Student: A lone tryptophan sits on a strand at the site on our target, an S1 RNA-binding domain-containing protein from Bhargavaea beijingensis.

The target sequence is: MLSPAQEEEKKRLAEERKRQPKERKRSAKKLADLKPGTRVKGKVRRLQPYGAFVDVGAEKDGLVHISKMAPVRVNDPGEIVQPGDTVAVWIESVDPSASKITLTMIGPEENEKSGSRRG

The starting 91-residue minibinder is: SDEREFRRIVRRLLRRHGESEEVVEAVVRIFRRLMFGGLVYRDEEDFLLAVEVMLRQVLEDDEVIEEVVEILRRFYLRKRRRLEEEEGGEQ

Here is the predicted structure of the unmutated complex.
């Protein structure tokens, strides 16, 4: 028969182990706290051919698609950012069902100017 | 070089506005990417829009951004003039 203290410690350790993998963003913001159109600072985590993943302090990294990195043709995200860079981005949308954050490096004023002129 | 000249000018401007050395170097990286990074501009308007987009990533103050845009515009036009002289030889 395990003592109450031994069971409590075993439970705490199990919770701690489960939390650590999911708690890498220890003070992560909820998706509801993120407002589309808001400028936020983030750190570039990694690059892919299709864009950059940016840690904006939320539970998930946000994605800046390569088409949203500049209003002109970009062949490689590394032309615009590098891992470890601190950048400002705007929250374009938040998808609650997937816990996804879509980001843009094109601000609202510049986005208006670039509109559909760039295809 | 144009990059060293740009860094000197923009550092003085950004420091006057209280921006850090990290911001200065970020703006210089933006200059390098805009001027030498393989991006293609159809005209000056495309260049200036790309400048505005990229500066917004690291600067917030509209007044500061406009000043840096004007500096970049001057370097762009100077680069274009040099290229036209090499191509033309007409004069």
């Amino acid at each position: 028969m395990l003592s109450p203290a031994q069971e409590e410690e075993k439970k705490r350790l199990a919770e701690e182990r489960k939390r650590q993998p999911k708690e890498r963003k220890r003070s992560a913001k909820k998706l509801a706290d993120l407002k589309p159109g808001t400028r936020v600072k983030g750190k570039v985590r990694r690059l892919q051919p299709y864009g950059a993943f940016v840690d904006v302090g939320a539970e998930k990294d946000g994605l800046v698609h390569i088409s949203k990195m500049a209003p002109v043709r970009v062949n490689d995200p590394g032309e615009i950012v590098q891992p470890g860079d601190t950048v400002a981005v705007w929250i374009e949308s938040v998808d609650p069902s997937a816990s996804k954050i879509t980001l843009t490096m094109i601000g609202p004023e510049e986005n208006e100017k670039s509109g559909s002129r760039r295809g | 070089s144009d990059e060293r000249e740009f860094r000197r000018i923009v550092r003085r401007l950004l420091r006057r506005h209280g921006e850090s050395e990290e911001v200065v170097e970020a703006v210089v990286r933006i200059f390098r990417r805009l001027m030498f990074g393989g991006l293609v501009y159809r005209d000056e308007e495309d260049f200036l829009l790309a400048v505005e987009v990229m500066l917004r990533q690291v600067l917030e103050d509209d007044e500061v951004i406009e000043e840096v845009v004007e500096i970049l515009r001057r370097f762009y036009l100077r680069k274009r003039r040099r290229l036209e002289e090499e191509e033309g030889g007409e004069q």

Tutor: All structures and effects on binding here are computed estimates, unchecked by experiment. Mutated residues belong to the binder, and their contact partners to the target.

Student: The first round is E52N, in helix 3. What does Glu52 touch, and what happens?

Tutor: The start has no reliable placement on the target, so its contacts are unknown. E52N ranks about the same and is equally unplaced. The start remains the incumbent, our best design so far.

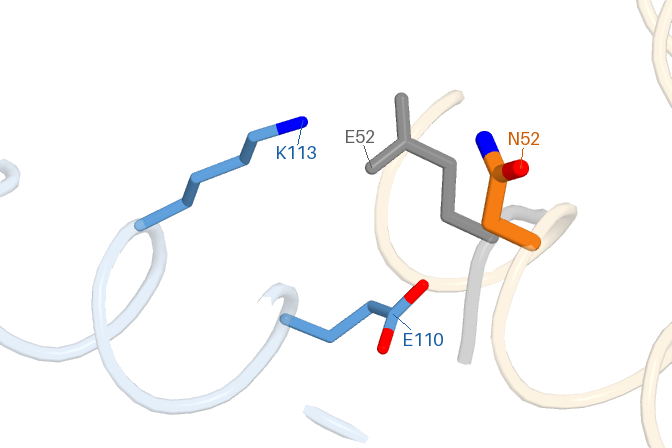
E52N near target Glu110 and Lys113, with the old side chain gray, the new one orange and target residues blue. In every panel, a dashed line is a polar contact in that particular model; the discussion ignores those that don't recur across predictions.

Student: What about R56K, in the same helix, also without known contacts?

Tutor: It scores far above the start and becomes the incumbent. Lys56 lies against the target's tryptophan, Trp90, forms salt bridges with Glu109 and Glu110, and hydrogen-bonds through its backbone to Arg39. Arginine is also positive, so lysine's smaller tip probably fits better.

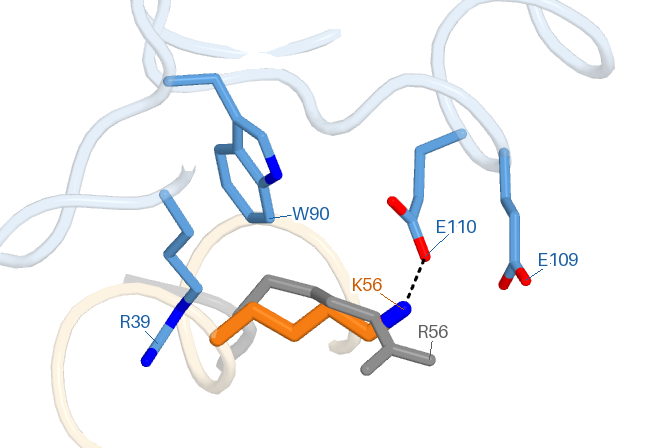
R56K with target Arg39, Trp90, Glu109 and Glu110.

Student: Glu52 now pairs with target Lys113 but rests against the like-charged Glu110. How does E52K fare?

Tutor: It ranks better and is kept. Lys52 still touches Glu110 and bridges to Glu109, while binder Met54 gains contact with Ile80. Complementing the two glutamates apparently outweighs repulsion from Lys113.

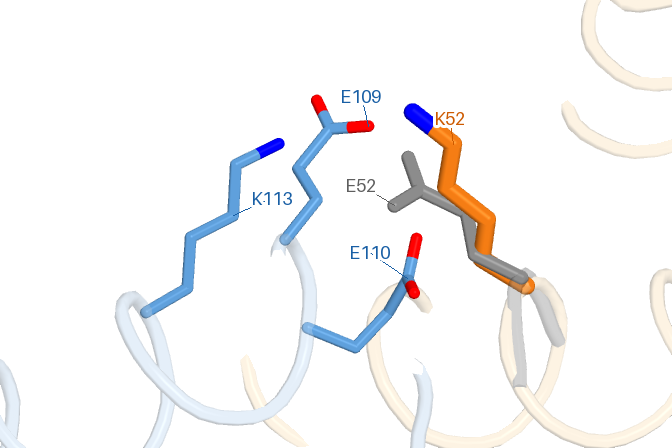
E52K with target Glu109, Glu110 and Lys113.

Student: Arg33, in helix 2, touches target Ile80, hydrogen-bonds to its backbone and pairs with Asp85. And R33K?

Tutor: That scores below the incumbent. Lys33 keeps both Ile80 interactions but loses the salt bridge, perhaps for lack of reach. Binder Met54 and Gln57 also lose their packing against Ile80 and Val87.

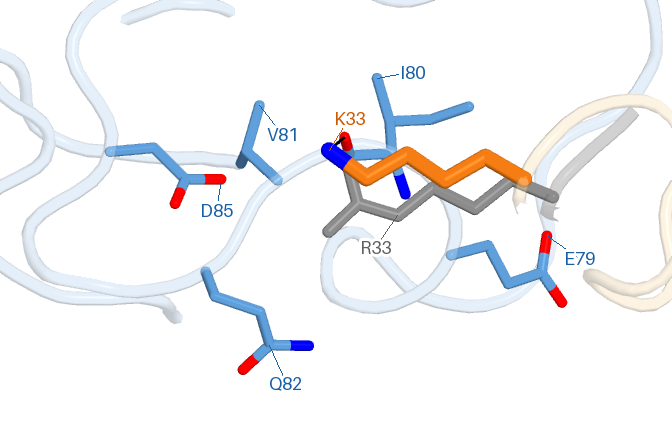
R33K with target Ile80, Val81 and Asp85.

Student: Leu59, in a loop, hydrogen-bonds through its backbone to target Arg39. What does L59A do?

Tutor: It ranks far worse. Ala59 only grazes Arg39, although binder Glu60 now leans on that arginine. The leucine side chain may position the backbone for its hydrogen bond.

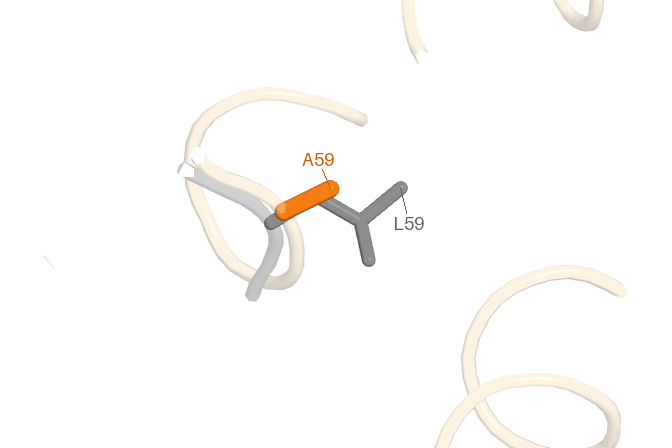
L59A, with no target residue close enough to draw.

Student: Glu45, in helix 3, lies against target Arg117 in a salt bridge. How about E45H?

Tutor: The mutation ranks worse. His45 touches Arg117 and hydrogen-bonds to it, without the salt bridge. Its ring may suit this spot less well than a flexible side chain.

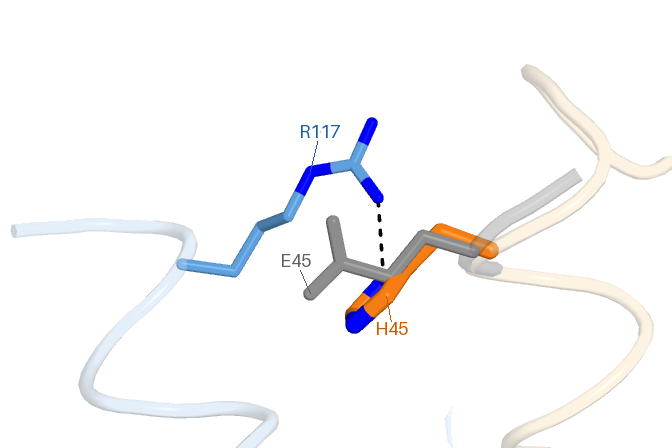
E45H with target Arg117.

Student: Next is M54I, in helix 3, where the methionine rests on target Ile80.

Tutor: It scores far below the incumbent. Ile54 hardly reaches Ile80, and binder Glu60 loses its bridge to Arg39, though binder Ala50 gains Val72. Methionine's longer, unbranched chain probably spans the gap better.

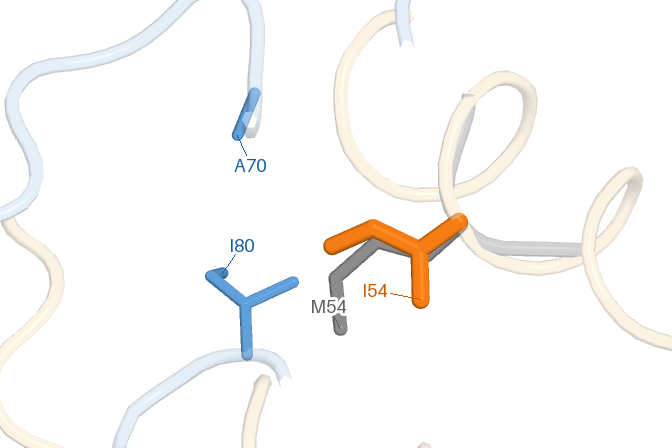
M54I with target Ala70 and Ile80.

Student: Asp46, also in helix 3, pairs with target Arg117. What follows from D46Y?

Tutor: It ranks far worse, and the binder can no longer be placed reliably. Lost charge, added bulk or both could be responsible.

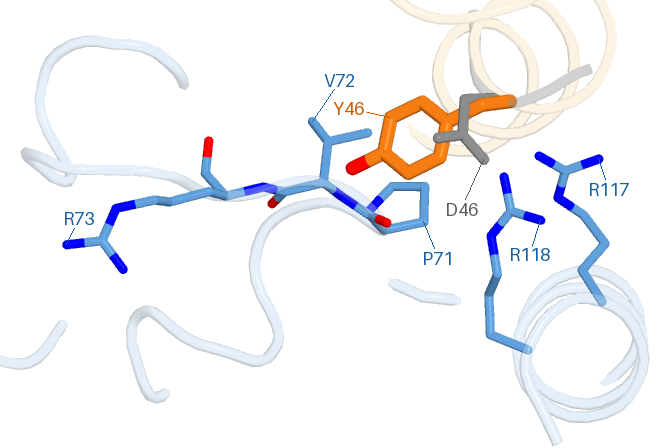
D46Y laid onto the earlier design's pose, near target Pro71, Val72 and Arg117.

Student: K56G changes the lysine touching target Trp90, Glu109 and Glu110. Where does it land?

Tutor: Far below the incumbent, with no dependable binding arrangement. Glycine offers no side chain for those contacts and may also loosen the helix.

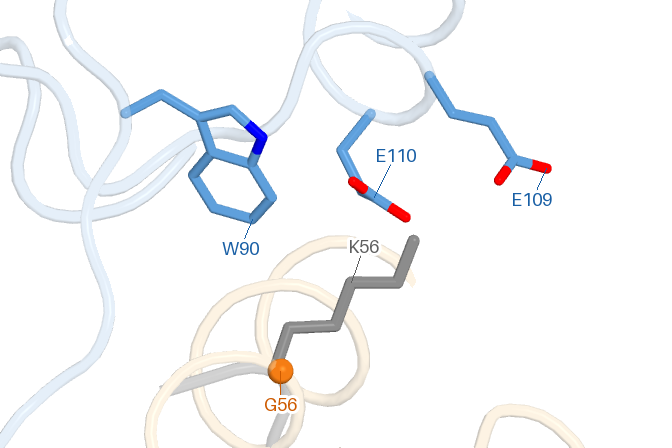
K56G laid onto the earlier design's pose, near target Trp90, Glu109 and Glu110.

Student: Leu48, in helix 3, makes no lasting contact with the target. What about L48K?

Tutor: It ranks far worse. Lys48 has no stable partner either, and binder Asp46 gains contact with Val72, which doesn't explain the drop. The leucine might support the binder's own fold.

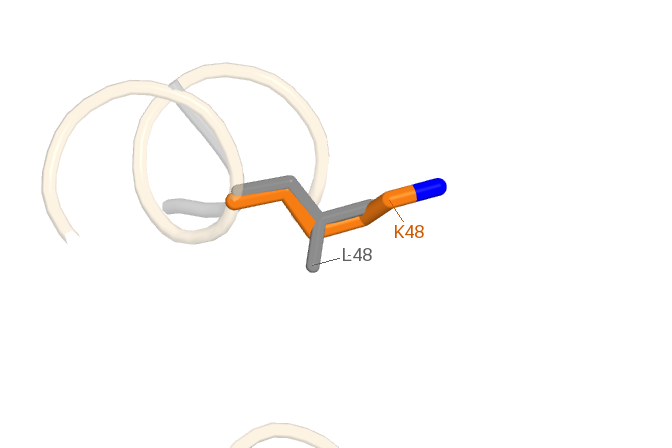
L48K, with no target residue near enough to show.

Student: Val40, in a loop, just brushes target Val72. And V40F?

Tutor: This round scores far below the incumbent. Phe40 finds no consistent partner, and the binder shifts. It gains contacts with target Gln82, Glu79 and Arg73, but binder Asp43 and Glu45 lose interactions with Arg117. The ring may be too bulky for the earlier arrangement.

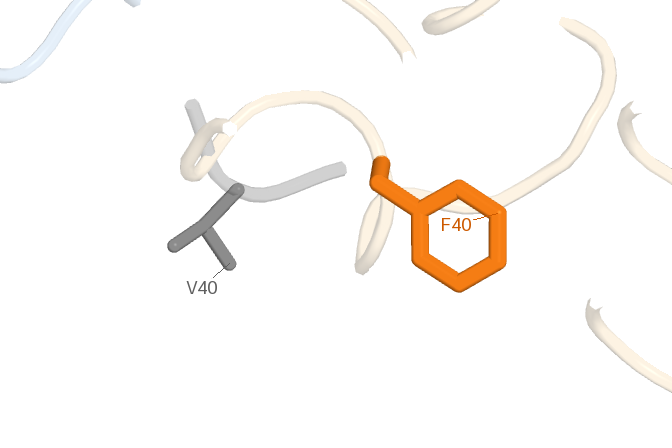
V40F, with the old binder laid onto the new pose.

Student: Its neighbor Tyr41 sits against target Val72. How does Y41V do?

Tutor: It ranks far worse. Val41 loses that contact, and binder Met54 and Gln57 lose their packing, though binder Arg33 gains a hydrogen bond to Glu79's backbone. Valine is probably too short to replace the ring.

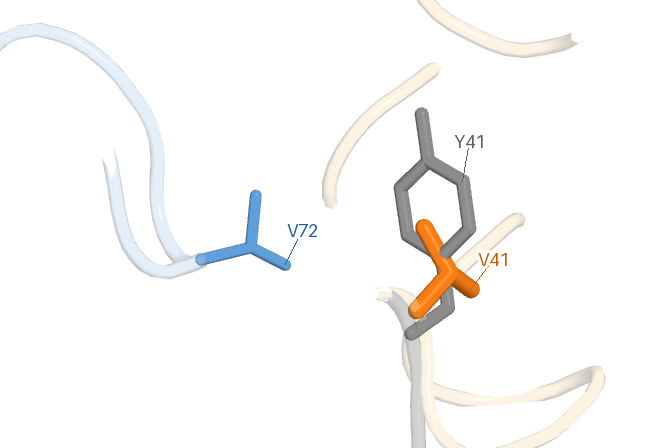
Y41V with target Val72.

Student: Arg42, in that loop, lies near the like-charged target Arg117 and Arg118. What does R42D bring?

Tutor: It scores far below the incumbent. The repulsion goes, but Asp42 forms no lasting contact, and binder Gln57 slips off Val87. The contacts don't readily explain so large a drop.

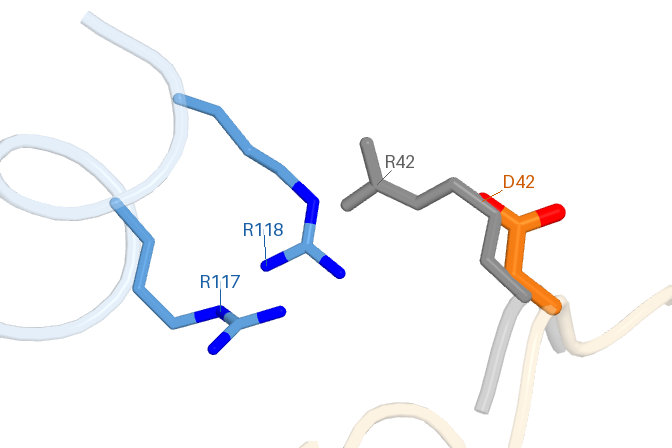
R42D with target Arg117 and Arg118.

Student: Gln57, in helix 3, touches target Val87 and shares a backbone-to-backbone hydrogen bond with Ala88. What about Q57L?

Tutor: It scores above the incumbent and replaces it. Leu57 keeps both interactions and adds Met105, suggesting that this nonpolar patch prefers a nonpolar partner. Binder Leu39 and Ala50 gain contacts with Glu79 and Val72, while binder Glu60 loses its bridge to Arg39.

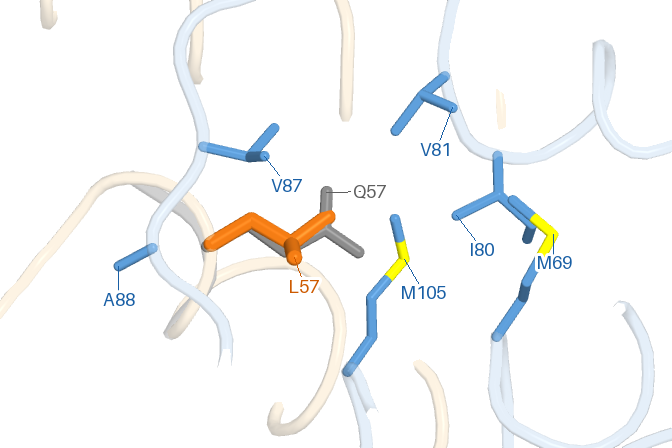
Q57L with target Val87, Ala88 and Met105.

Student: E45Q returns to the glutamate paired with target Arg117. What happens?

Tutor: It ranks about level, so the incumbent stays. Gln45 still lies against Arg117 without a salt bridge. Charge seems dispensable here, which points to shape as histidine's problem.

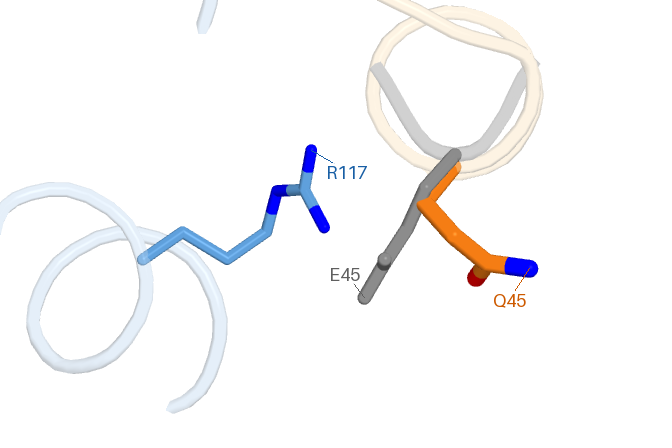
E45Q with target Arg117.

Student: Arg33 now touches target Val81 as well as Ile80 and Asp85. How does R33Y compare?

Tutor: It ranks far worse, and the binder's placement becomes uncertain. Neither tyrosine nor lysine substitutes, so arginine's combination of reach and charge probably matters.

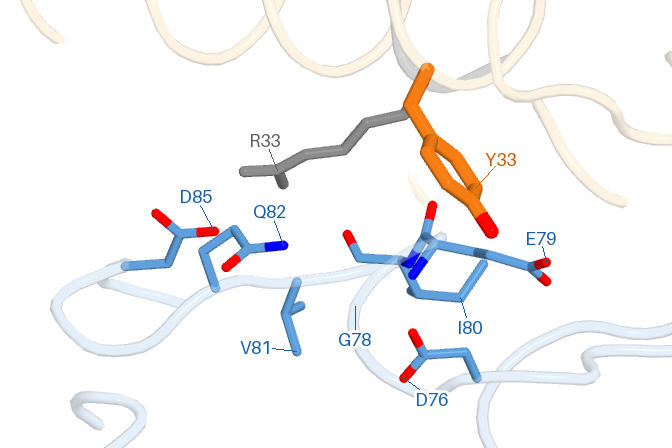
R33Y laid onto the earlier design's pose, near target Ile80, Val81 and Asp85.

Student: Leu49, in helix 3, nestles among target Pro71, Glu110, Lys113 and Ser114. And L49E?

Tutor: That scores far below the incumbent. Glu49 bridges to Arg117 but retains only Pro71 of those four, and binder Ala50 and Lys52 lose packing against Pro71 and Glu110. The salt bridge apparently cannot replace leucine's broad nonpolar contact.

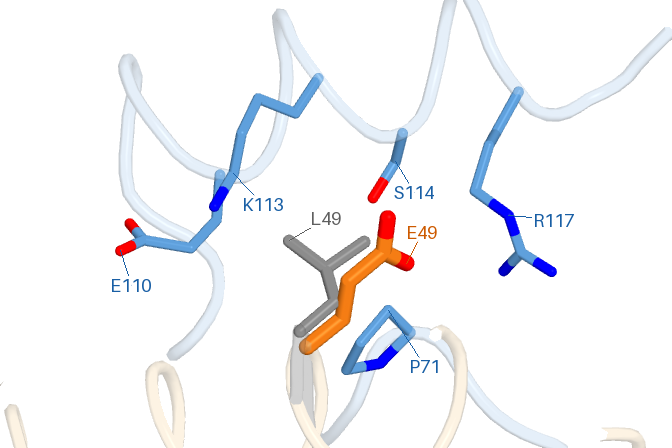
L49E with target Pro71, Glu110, Lys113, Ser114 and Arg117.

Student: Asp43, in the loop before helix 3, pairs with target Arg117. What comes of D43L?

Tutor: It ranks worse. Leu43 has no regular partner, and binder Leu39 and Glu45 lose packing against Ile80 and Arg117, despite new contacts elsewhere with target Gln82, Arg73 and Val72. The aspartate may help anchor the loop.

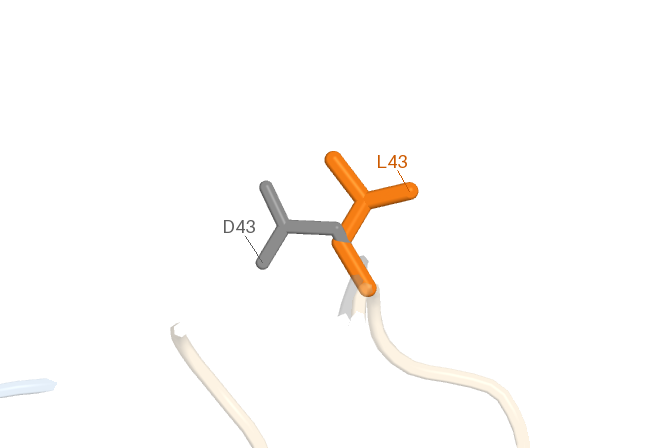
D43L, with the old binder laid onto the new pose.

Student: Val53, in helix 3, meets target Pro71, Ile106 and Glu110. How does V53I fare?

Tutor: It scores far below the incumbent. Ile53 keeps those partners and adds Met105, but binder Arg33 loses Val81 and binder Ala50 loses Val72. The extra carbon may overfill a snug space.

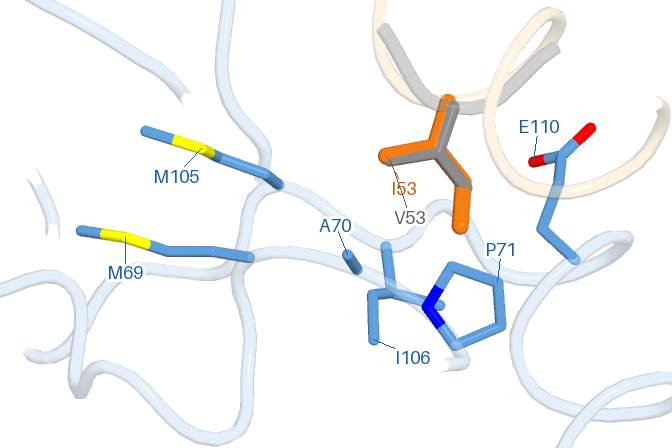
V53I with target Pro71, Met105, Ile106 and Glu110.

Student: Which design comes out best overall?

Tutor: E52K/R56K/Q57L, which ranks far better than the start and has a confidently predicted interface.

Its sequence is: SDEREFRRIVRRLLRRHGESEEVVEAVVRIFRRLMFGGLVYRDEEDFLLAVKVMLKLVLEDDEVIEEVVEILRRFYLRKRRRLEEEEGGEQ

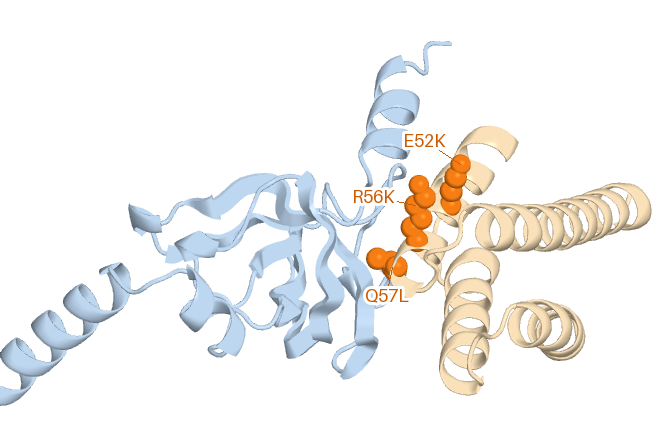
The final complex, with the target pale blue, the binder pale orange and the E52K/R56K/Q57L side chains as orange spheres.

Student: So what does this target want from a binder?

Tutor: The predictions favor lysines at binder positions 52 and 56, facing target Glu109 and Glu110, with Lys56 also against Trp90. They favor closely fitted nonpolar side chains along the same helix: Leu49 and Val53 against target Pro71, Met54 against Ile80, and Leu57 against Val87 and Met105.

Around that core, they favor binder Arg33 reaching Asp85, Tyr41 beside Val72, Leu59 presenting its backbone to Arg39, and aspartates at 43 and 46 pairing with Arg117. Position 45 accepts glutamate or glutamine.

They disfavor extra bulk at binder positions 40, 46 and 53, shorter side chains at 33, 41, 54 and 59, glycine at 56, histidine at 45, charges replacing Leu48 or Leu49, and reversing the charge of Arg42.